# Fitting a nanobody to a DUF7673 protein

A polar surface poses a hard problem for a binder: its groups are already well served by water, and burying them pays only if they find good new partners. This site on a DUF7673 domain-containing protein mixes acidic, basic and a few hydrophobic side chains across helices and loops. Our binder is a 123-residue nanobody.

Target: MAGPLDIDDDMQRMVLRKGEATAKGGHAFQRLLQLAETRDSGQVRRVALFIAATYNGEAFPFDLFELRAVDEAISDDMLLCIDALRWGQSDLHSLVPDGDRRVRAVIEQWGLKWPEAQ

Starting nanobody: EVQLLESGGGEVQPGGSLRLSCAASGFKFEGGGMSWYRQAPGKQREWVSTIFYTGTTNYAESVKGRFTISRDNAKNTLYLQMSSLRAEDTAVYYCAKPGDDEGGSAYVIYYYWGQGTLVTVKP

Predicted starting complex, target first:
């Protein structure tokens, strides 16, 4: 149970936790992005959908049950990306080289369609 | 059963051109993408290019602007047009179709592979 003097320790732990999650999420995102850029298989189509959702979730919603439709290593990387995303410290695409362009290319490459403007 | 048969390899001078073909059978050719990989002596097999089910293409940086992947759906044939060939392009070239399988580790690639065709660019 934290006392008054433990507040600074808890803040420090949260800062470290945010930093670690952001770093791990960035590495996971790089792996998923490279997979979507090079390989066309059924599981990787789900990875492309996930990547699009991390870029614009309103435009590209992601069904969470898709986490059960990919291999464990892929779903682990998706969870690492989600952990980084929930902290809001950085967009995932900003954590990888040339990420904005590469994500937009994946969206086009996989035929994912932007919704029409209303 | 998936069958992939590469052809078109041979010896070529630097700056030359070759067209590789991959005759495919045993699956819905238009239903997914296909890729070319290569393996130089003593090196790991490396990705060269993919044509995706949408018809879009992507290339390894080392071959961009020199190689073109394409396919003819009526003939169930994948192509790799190679130009401006360099000594470092010497390798056995494989066409590849991803498996629909079965899981295992995500980063273990389950591809069906052809036998390969040798491309030699003379020094």
């Amino acid at each position: 149970m934290a006392g008054p003097l433990d507040i600074d320790d808890d803040m420090q732990r949260m800062v470290l936790r945010k930093g670690e999650a952001t770093a791990k999420g960035g590495h996971a995102f790089q792996r998923l992005l490279q997979l979507a850029e090079t390989r066309d298989s059924g599981q990787v189509r789900r990875v492309a959908l996930f990547i699009a959702a991390t870029y614009n979730g309103e435009a590209f919603p992601f069904d969470l049950f898709e986490l059960r439709a990919v291999d464990e290593a892929i779903s682990d990387d998706m969870l690492l990306c989600i952990d980084a995303l929930r902290w809001g410290q950085s967009d995932l695409h900003s954590l990888v080289p040339d990420g904005d362009r590469r994500v937009r290319a994946v969206i086009e490459q996989w035929g994912l369609k932007w919704p029409e403007a209303q | 059963e998936v069958q992939l048969l590469e052809s078109g390899g041979g010896e070529v001078q630097p700056g030359g051109s070759l067209r590789l073909s991959c005759a495919a059978s045993g699956f819905k050719f238009e239903g997914g993408g296909m890729s070319w990989y290569r393996q130089a002596p003593g090196k790991q097999r490396e990705w060269v290019s993919t044509i995706f089910y949408t018809g879009t293409t992507n290339y390894a940086e080392s071959v961009k602007g020199r190689f073109t992947i394409s396919r003819d759906n009526a003939k169930n044939t994948l192509y790799l047009q190679m130009s401006s060939l360099r000594a470092e392009d010497t390798a056995v070239y494989y066409c590849a179709k991803p498996g629909d399988d079965e899981g295992g580790s995500a980063y273990v690639i389950y591809y069906y592979w052809g036998q390969g065709t040798l491309v030699t660019v003379k020094p």

However plausible they look, all structures and binding effects here are computed rather than measured. Each round compares a variant with the parent, the best design so far, which changes only where stated. Numbering runs sequentially along each chain, not by an antibody scheme. Residues belong to the nanobody unless identified as the target's.

## Round 1: G33Q

Gly33 in CDR1 hydrogen-bonds through its backbone to target Asp40. True or false: relative to the parent, G33Q would favor binding?

Prediction: False; it strongly disfavors binding. No reliable bound arrangement emerges. A backbone this close to the target may leave little room for a side chain.

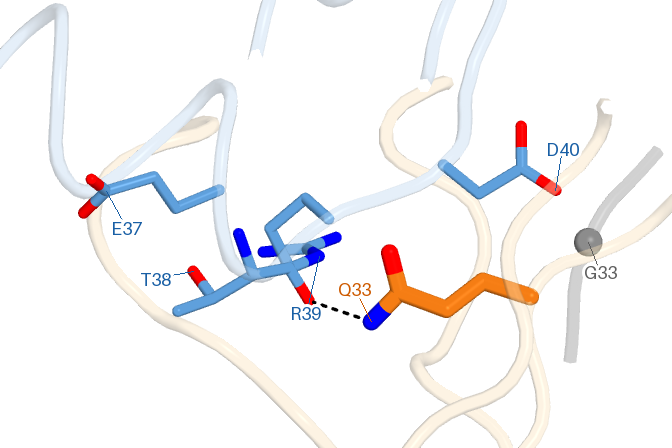
G33Q beside target Thr38, Arg39 and Asp40, with the old residue gray, the new one orange and the target's residues blue. Each close-up shows one of several predicted models, with close polar atoms joined by dashes; the text follows the consensus of the predictions, so the two can differ.

## Round 2: F52H and I109S

Phe52 in CDR2 rests against target Thr38, Asp40, Gln109 and Trp110, and Ile109 in CDR3 against target Arg39. Can I order F52H with I109S without worrying about losing binding?

Prediction: No, binding likely drops sharply. The nanobody's placement becomes uncertain. Both swaps reduce hydrophobic surface, so either could be responsible.

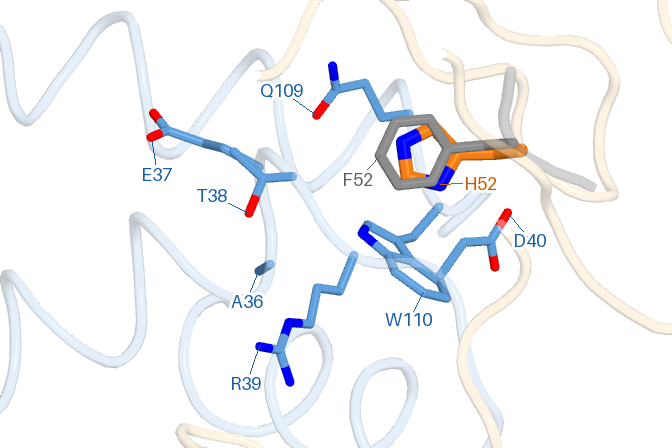
F52H among target Thr38, Asp40, Gln109 and Trp110.

## Round 3: G104Y

Gly104 in CDR3 only grazes target Asp71. Gain, loss or no change from G104Y?

Prediction: Gain, and this variant becomes the parent. The backbones of Tyr104 and Asp101 now hydrogen-bond to target Gln43, and Asp101 also bonds to target Ser41, although framework Lys64 nears the like-charged target Arg101. The ring has no clear contact of its own, so the benefit may come from how the loop settles.

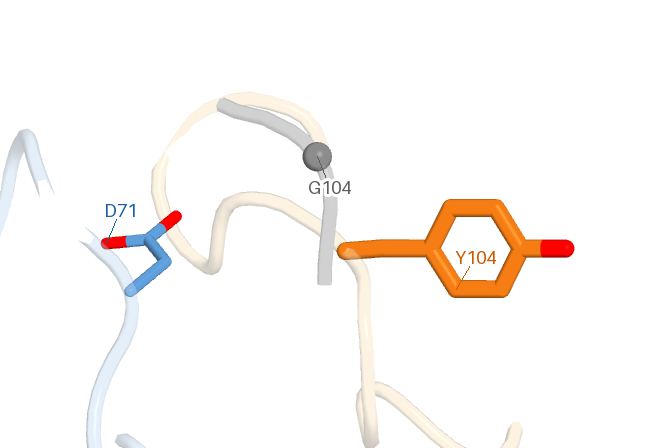
G104Y near target Asp71.

## Round 4: Y107L

Tyr107 in CDR3 lies against target Arg31, Leu35, Ala73, Ile74 and Asp77, hydrogen-bonding to the last. Is Y107L favorable or unfavorable for binding?

Prediction: Neither; it looks neutral. The nanobody shifts, leaving Leu107 just brushing target Gln43 and Asp71. Hydrogen bonds from residues 104 to 106 are lost, but Glu102 forms a salt bridge with target Arg46, and Asp101 and Tyr110 find new hydrogen bonds. These changes plausibly cancel.

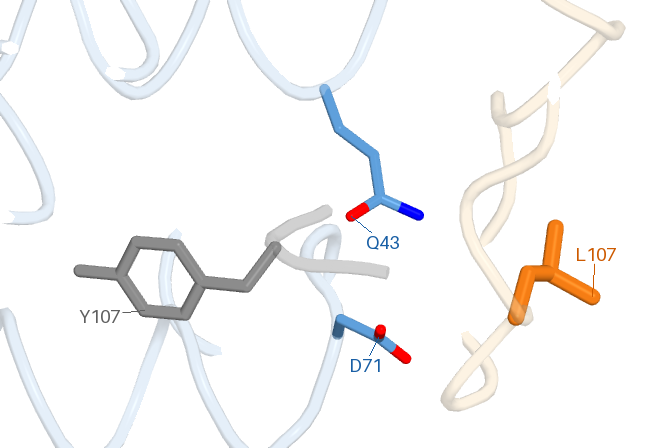
Y107L near target Gln43 and Asp71, with the parent laid onto the new pose.

## Round 5: A106Y

Ala106 in CDR3 nestles against target Gln43 and Ile74, its backbone bonding to target Arg39 and Asp71. Quick sanity check on A106Y: gain, loss, or wash?

Prediction: Loss. The nanobody moves, and Tyr106 meets target Arg68 instead. Despite some new contacts, the backbone bonds from Asp101 and Tyr104 to target Gln43 disappear. The ring is probably too large for alanine's niche.

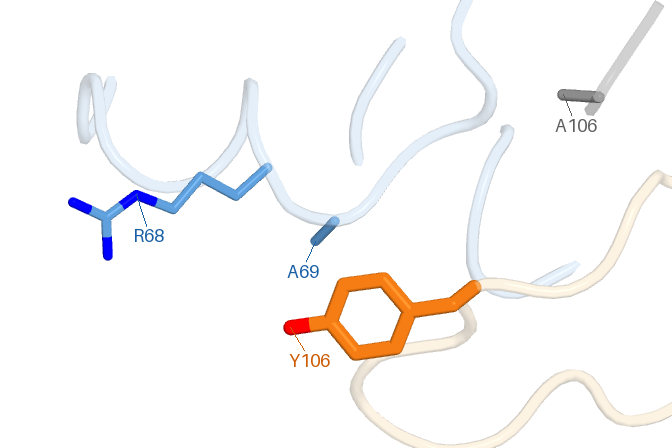
A106Y beside target Arg68 and Ala69, with the parent laid onto the new pose.

## Round 6: G31D and F52L

Gly31 in CDR1 skims target Arg45, while Phe52 spans target Thr38, Asp40, Gln109 and Trp110. Does G31D with F52L hurt binding?

Prediction: Yes, badly. The complex cannot be modelled with confidence. Leucine is hydrophobic but lacks a flat aromatic face, which may matter; the new charge at position 31 could also contribute.

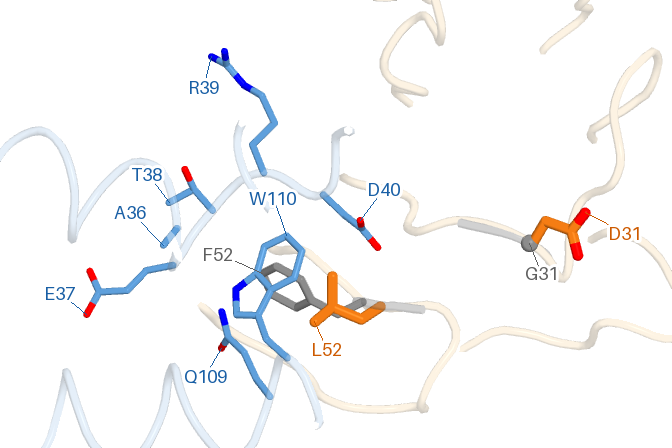
F52L and G31D laid onto the parent's pose, with target Thr38, Asp40, Gln109 and Trp110.

## Round 7: F52H and Y104T

Phe52 covers the patch around target Trp110, and Tyr104's backbone bonds to target Gln43. True or false: F52H with Y104T would favor binding?

Prediction: False; binding suffers greatly. No convincing complex appears. Sharing F52H with round 2 casts suspicion on the smaller, more polar histidine ring, though neither round isolates it.

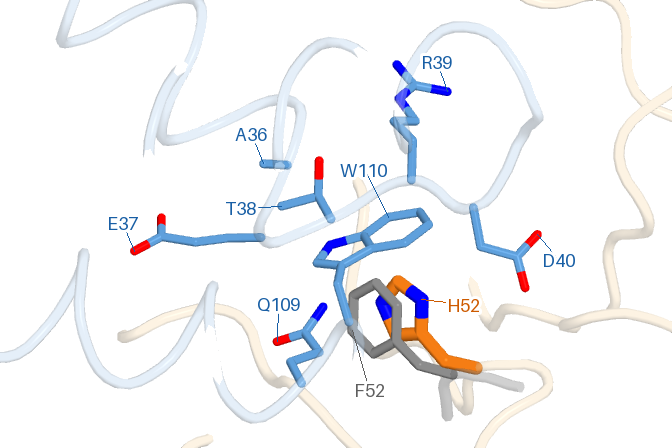
F52H with target Thr38, Asp40, Gln109 and Trp110.

## Round 8: G33D and Y104K

Gly33 and Tyr104 use their backbones to bond to target Asp40 and Gln43, respectively. Can I order G33D with Y104K without risking binding?

Prediction: No, expect a steep drop. No dependable placement is found. Aspartate would bring bulk and negative charge beside target Asp40, a plausible cause that cannot be separated from the lysine swap.

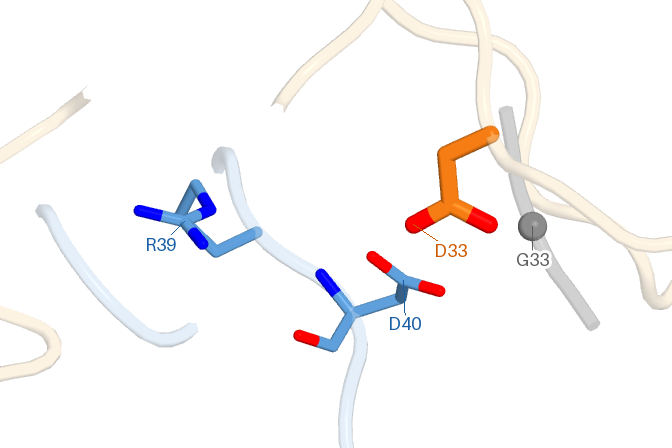
G33D beside target Arg39 and Asp40.

## Round 9: G33L and S35M

In CDR1, Gly33 bonds to target Asp40 and Ser35 lightly contacts target Thr38. Gain, loss or no change from G33L with S35M?

Prediction: A large loss. Leu33 keeps the backbone bond and presses against target Arg39 and Asp40, while Met35 hardly reaches target Thr38. Contacts appear elsewhere, but Trp47, Thr50 and Phe52 all lose interactions with that threonine. The added bulk may pry this region apart.

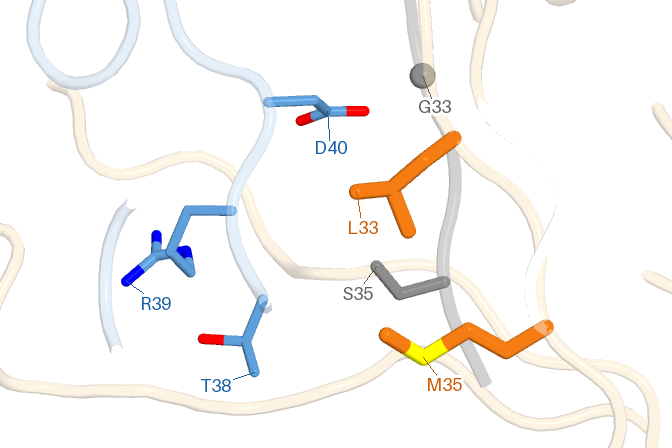
G33L and S35M beside target Thr38, Arg39 and Asp40.

## Round 10: F52I and A106V

Phe52 sits on the patch that includes target Asp40 and Trp110; Ala106 fits against target Gln43 and Ile74. Is F52I with A106V favorable or unfavorable?

Prediction: Strongly unfavorable. The bound geometry is unresolved. Both replacements branch next to the backbone and may fit poorly, but their effects cannot be told apart.

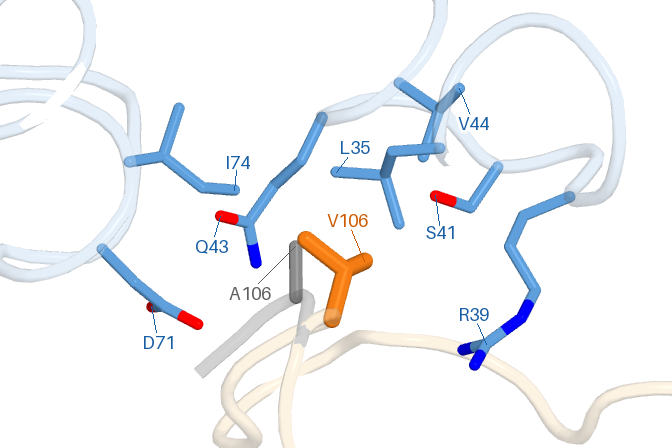
A106V among target Arg39, Gln43, Asp71 and Ile74.

## Round 11: T50L

Thr50 in CDR2 touches target Thr38 and hydrogen-bonds to its backbone. Quick check on T50L: gain, loss, or wash?

Prediction: A heavy loss, with no trustworthy complex. Leucine is larger and has no hydroxyl, so it probably crowds the target backbone while depriving it of a polar partner.

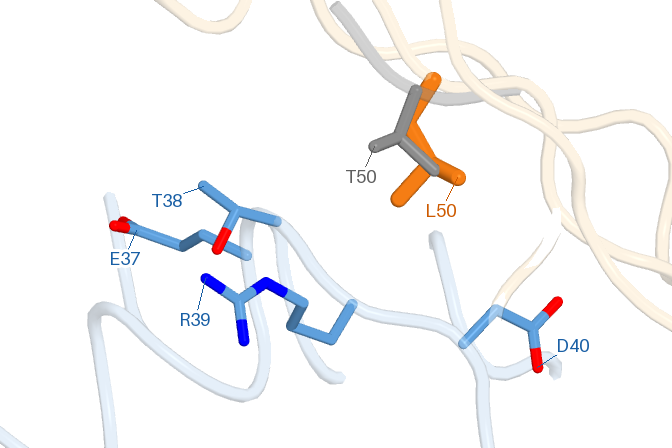
T50L beside target Glu37, Thr38 and Arg39.

## Round 12: N58R

Asn58 in CDR2 hydrogen-bonds to the backbone of target Glu37. Does N58R hurt binding?

Prediction: Yes, severely. The nanobody has no well-defined position. Arginine near glutamate sounds attractive, but the existing partner is backbone, which a short amide probably reaches more neatly.

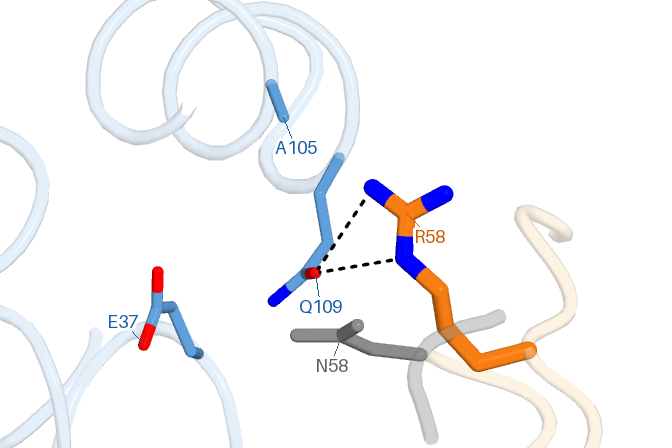
N58R near target Glu37, Ala105 and Gln109.

## Round 13: F52L and A106N

Phe52 leans on target Trp110 and nearby residues, and Ala106 on target Gln43 and Ile74. True or false: F52L with A106N would favor binding?

Prediction: False; the variant fares far worse. Without a credible structure, the lost ring and crowding at position 106 both remain possible causes.

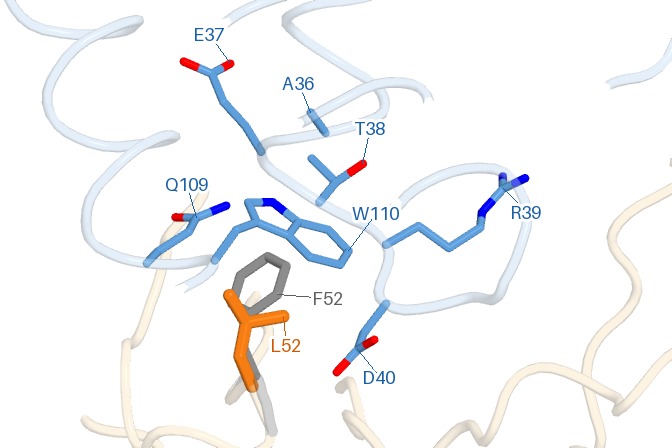
F52L laid onto the parent's pose, among target Thr38, Asp40, Gln109 and Trp110.

## Round 14: Y104D and Y111K

In CDR3, Tyr104's backbone bonds to target Gln43 and Tyr111 lies against target Arg39. Can I order Y104D with Y111K without losing binding?

Prediction: Yes, binding should hold steady. Asp104 keeps the backbone bond. Lys111 makes no lasting contact, but Tyr110 now rests on target Arg39, and Lys64 is no longer close to target Arg101. These adjustments may compensate. The parent stays.

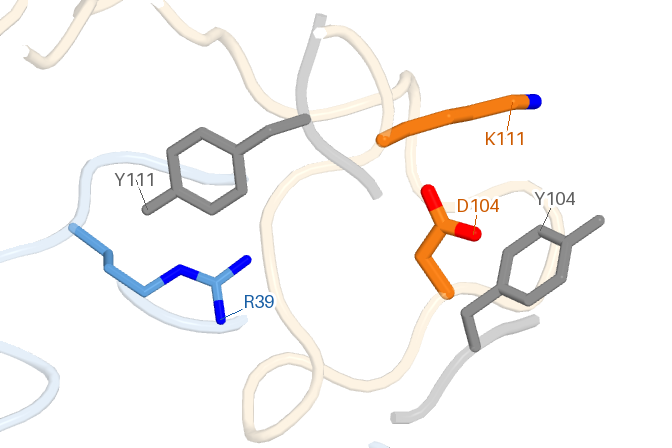
Y104D and Y111K with target Arg39.

## Round 15: Y53E and S105N

Tyr53 in CDR2 contacts target Asp40, Arg45 and Trp110, hydrogen-bonding to the first and last. Ser105 in CDR3 hydrogen-bonds to target Asp71. Gain, loss or no change from Y53E with S105N?

Prediction: Gain, and both swaps join the parent. Glu53 keeps the backbone bond to target Asp40 but loses the ring's contacts and brings like charges together. Asn105 simply rests against target Asp71, to which Ala106 also loses its bond. The contacts do not explain this improvement.

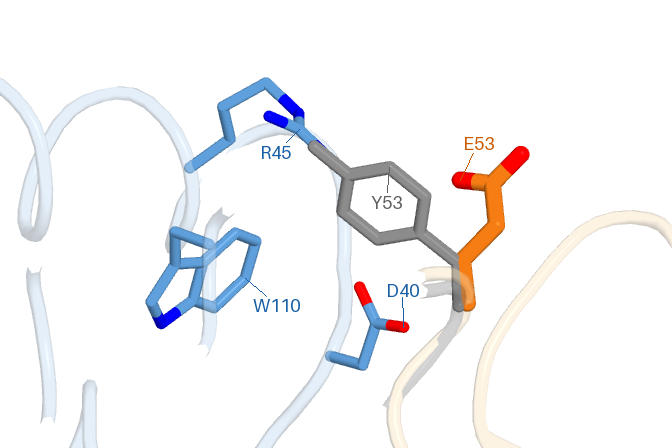
Y53E near target Asp40, Arg45 and Trp110.

## Round 16: P98R and A106Y

Pro98 in CDR3 brushes target Arg39 and Asp40. Ala106 bonds through its backbone to target Arg39 and touches target Gln43 and Ile74. Is P98R with A106Y favorable or unfavorable?

Prediction: Very unfavorable, with no reliable placement. A106Y alone is a predicted loss in round 5, and a positive charge near target Arg39 may compound it.

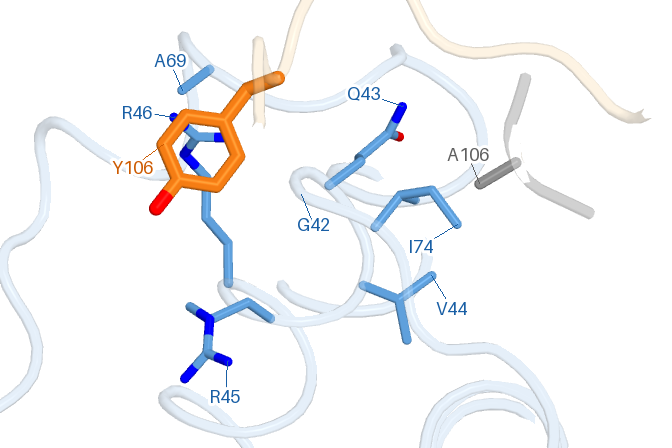
A106Y laid onto the parent's pose, near target Gln43, Arg46 and Ile74.

## Round 17: P98M and Y104G

Pro98 sits at the edge of target Arg39 and Asp40, and Tyr104's backbone bonds to target Gln43. Sanity check on P98M with Y104G: gain, loss, or wash?

Prediction: Loss. Met98 lies against target Arg39 and Gly104 keeps the backbone bond, while Phe52 loses a contact with target Glu37. Removing proline and adding glycine could loosen CDR3, though the contacts give no clear answer.

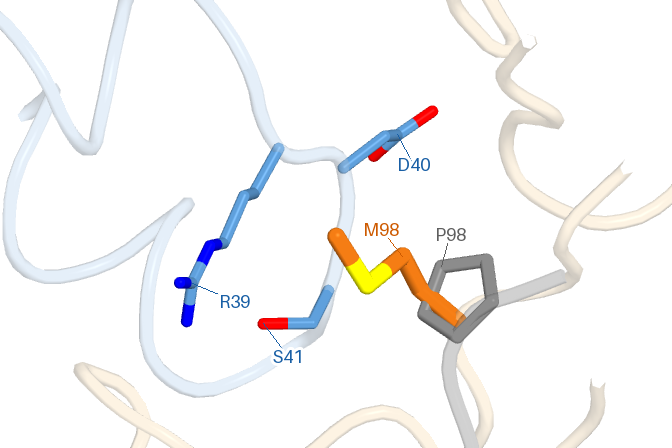
P98M beside target Arg39, Asp40 and Ser41.

## Round 18: T54N and Y104G

Thr54 in CDR2 touches target Gln109 and Trp110, bonding to the former's backbone. Tyr104 still bonds to target Gln43. Does T54N with Y104G hurt binding?

Prediction: No, it helps, and both swaps are kept. Asn54 retains the hydrogen bond with less packing, and Gly104 has no steady contact. A few packing contacts fade elsewhere, but Ser35 bonds to the backbone of target Thr38, while Pro98 and Gly99 engage target Arg39. Closer seating on this target loop may explain the gain, though neither swap is tested alone here.

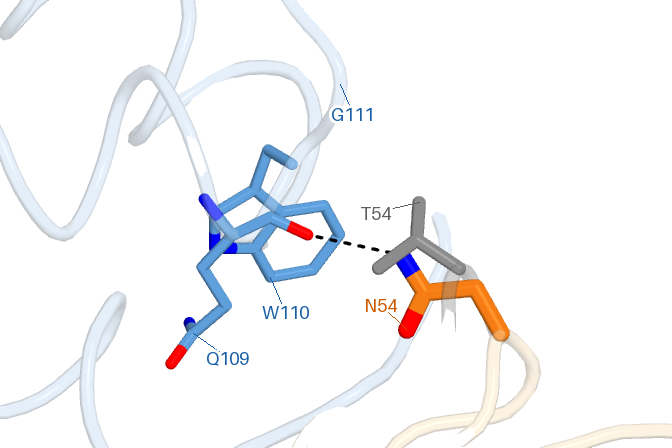
T54N beside target Gln109, Trp110 and Gly111.

## The resulting design: Y53E, T54N and S105N

The round 18 variant ranks best overall and is predicted to bind far better than the start. It carries Y53E, T54N and S105N, with position 104 back to glycine.

Final nanobody: EVQLLESGGGEVQPGGSLRLSCAASGFKFEGGGMSWYRQAPGKQREWVSTIFENGTTNYAESVKGRFTISRDNAKNTLYLQMSSLRAEDTAVYYCAKPGDDEGGNAYVIYYYWGQGTLVTVKP

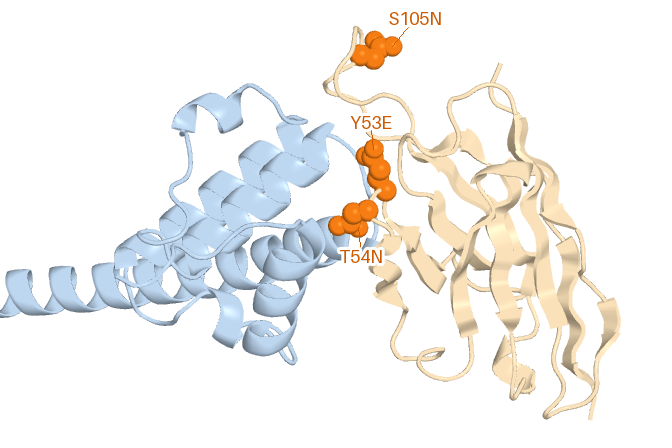
The whole final complex, with the target pale blue, the nanobody pale orange and side chains that differ from the start as orange spheres.

## What this target wants

The predictions favor a close, hydrogen-bonded fit along the target from Glu37 to Gln43. That means glycine at nanobody position 33 and short polar side chains that reach target backbone: Ser35, Thr50, Asn58 and, at target Gln109, Asn54. Trp47 and Phe52 supply aromatic packing. Every variant lacking Phe52 ranks far worse, although each also carries another swap.

In CDR3, the favored design pairs Asp101 and Glu102 with target Arg39 and Arg46, surrounds the former arginine with Pro98, Ile109 and Tyr111, and keeps Ala106 small. Positions 53, 104, 105, 107 and 111 appear more tolerant.

The predictions argue against bulk at 33 or 106, leucine at 50 and arginine at 58. On this surface, size and backbone hydrogen bonding look like better guides than charge matching alone.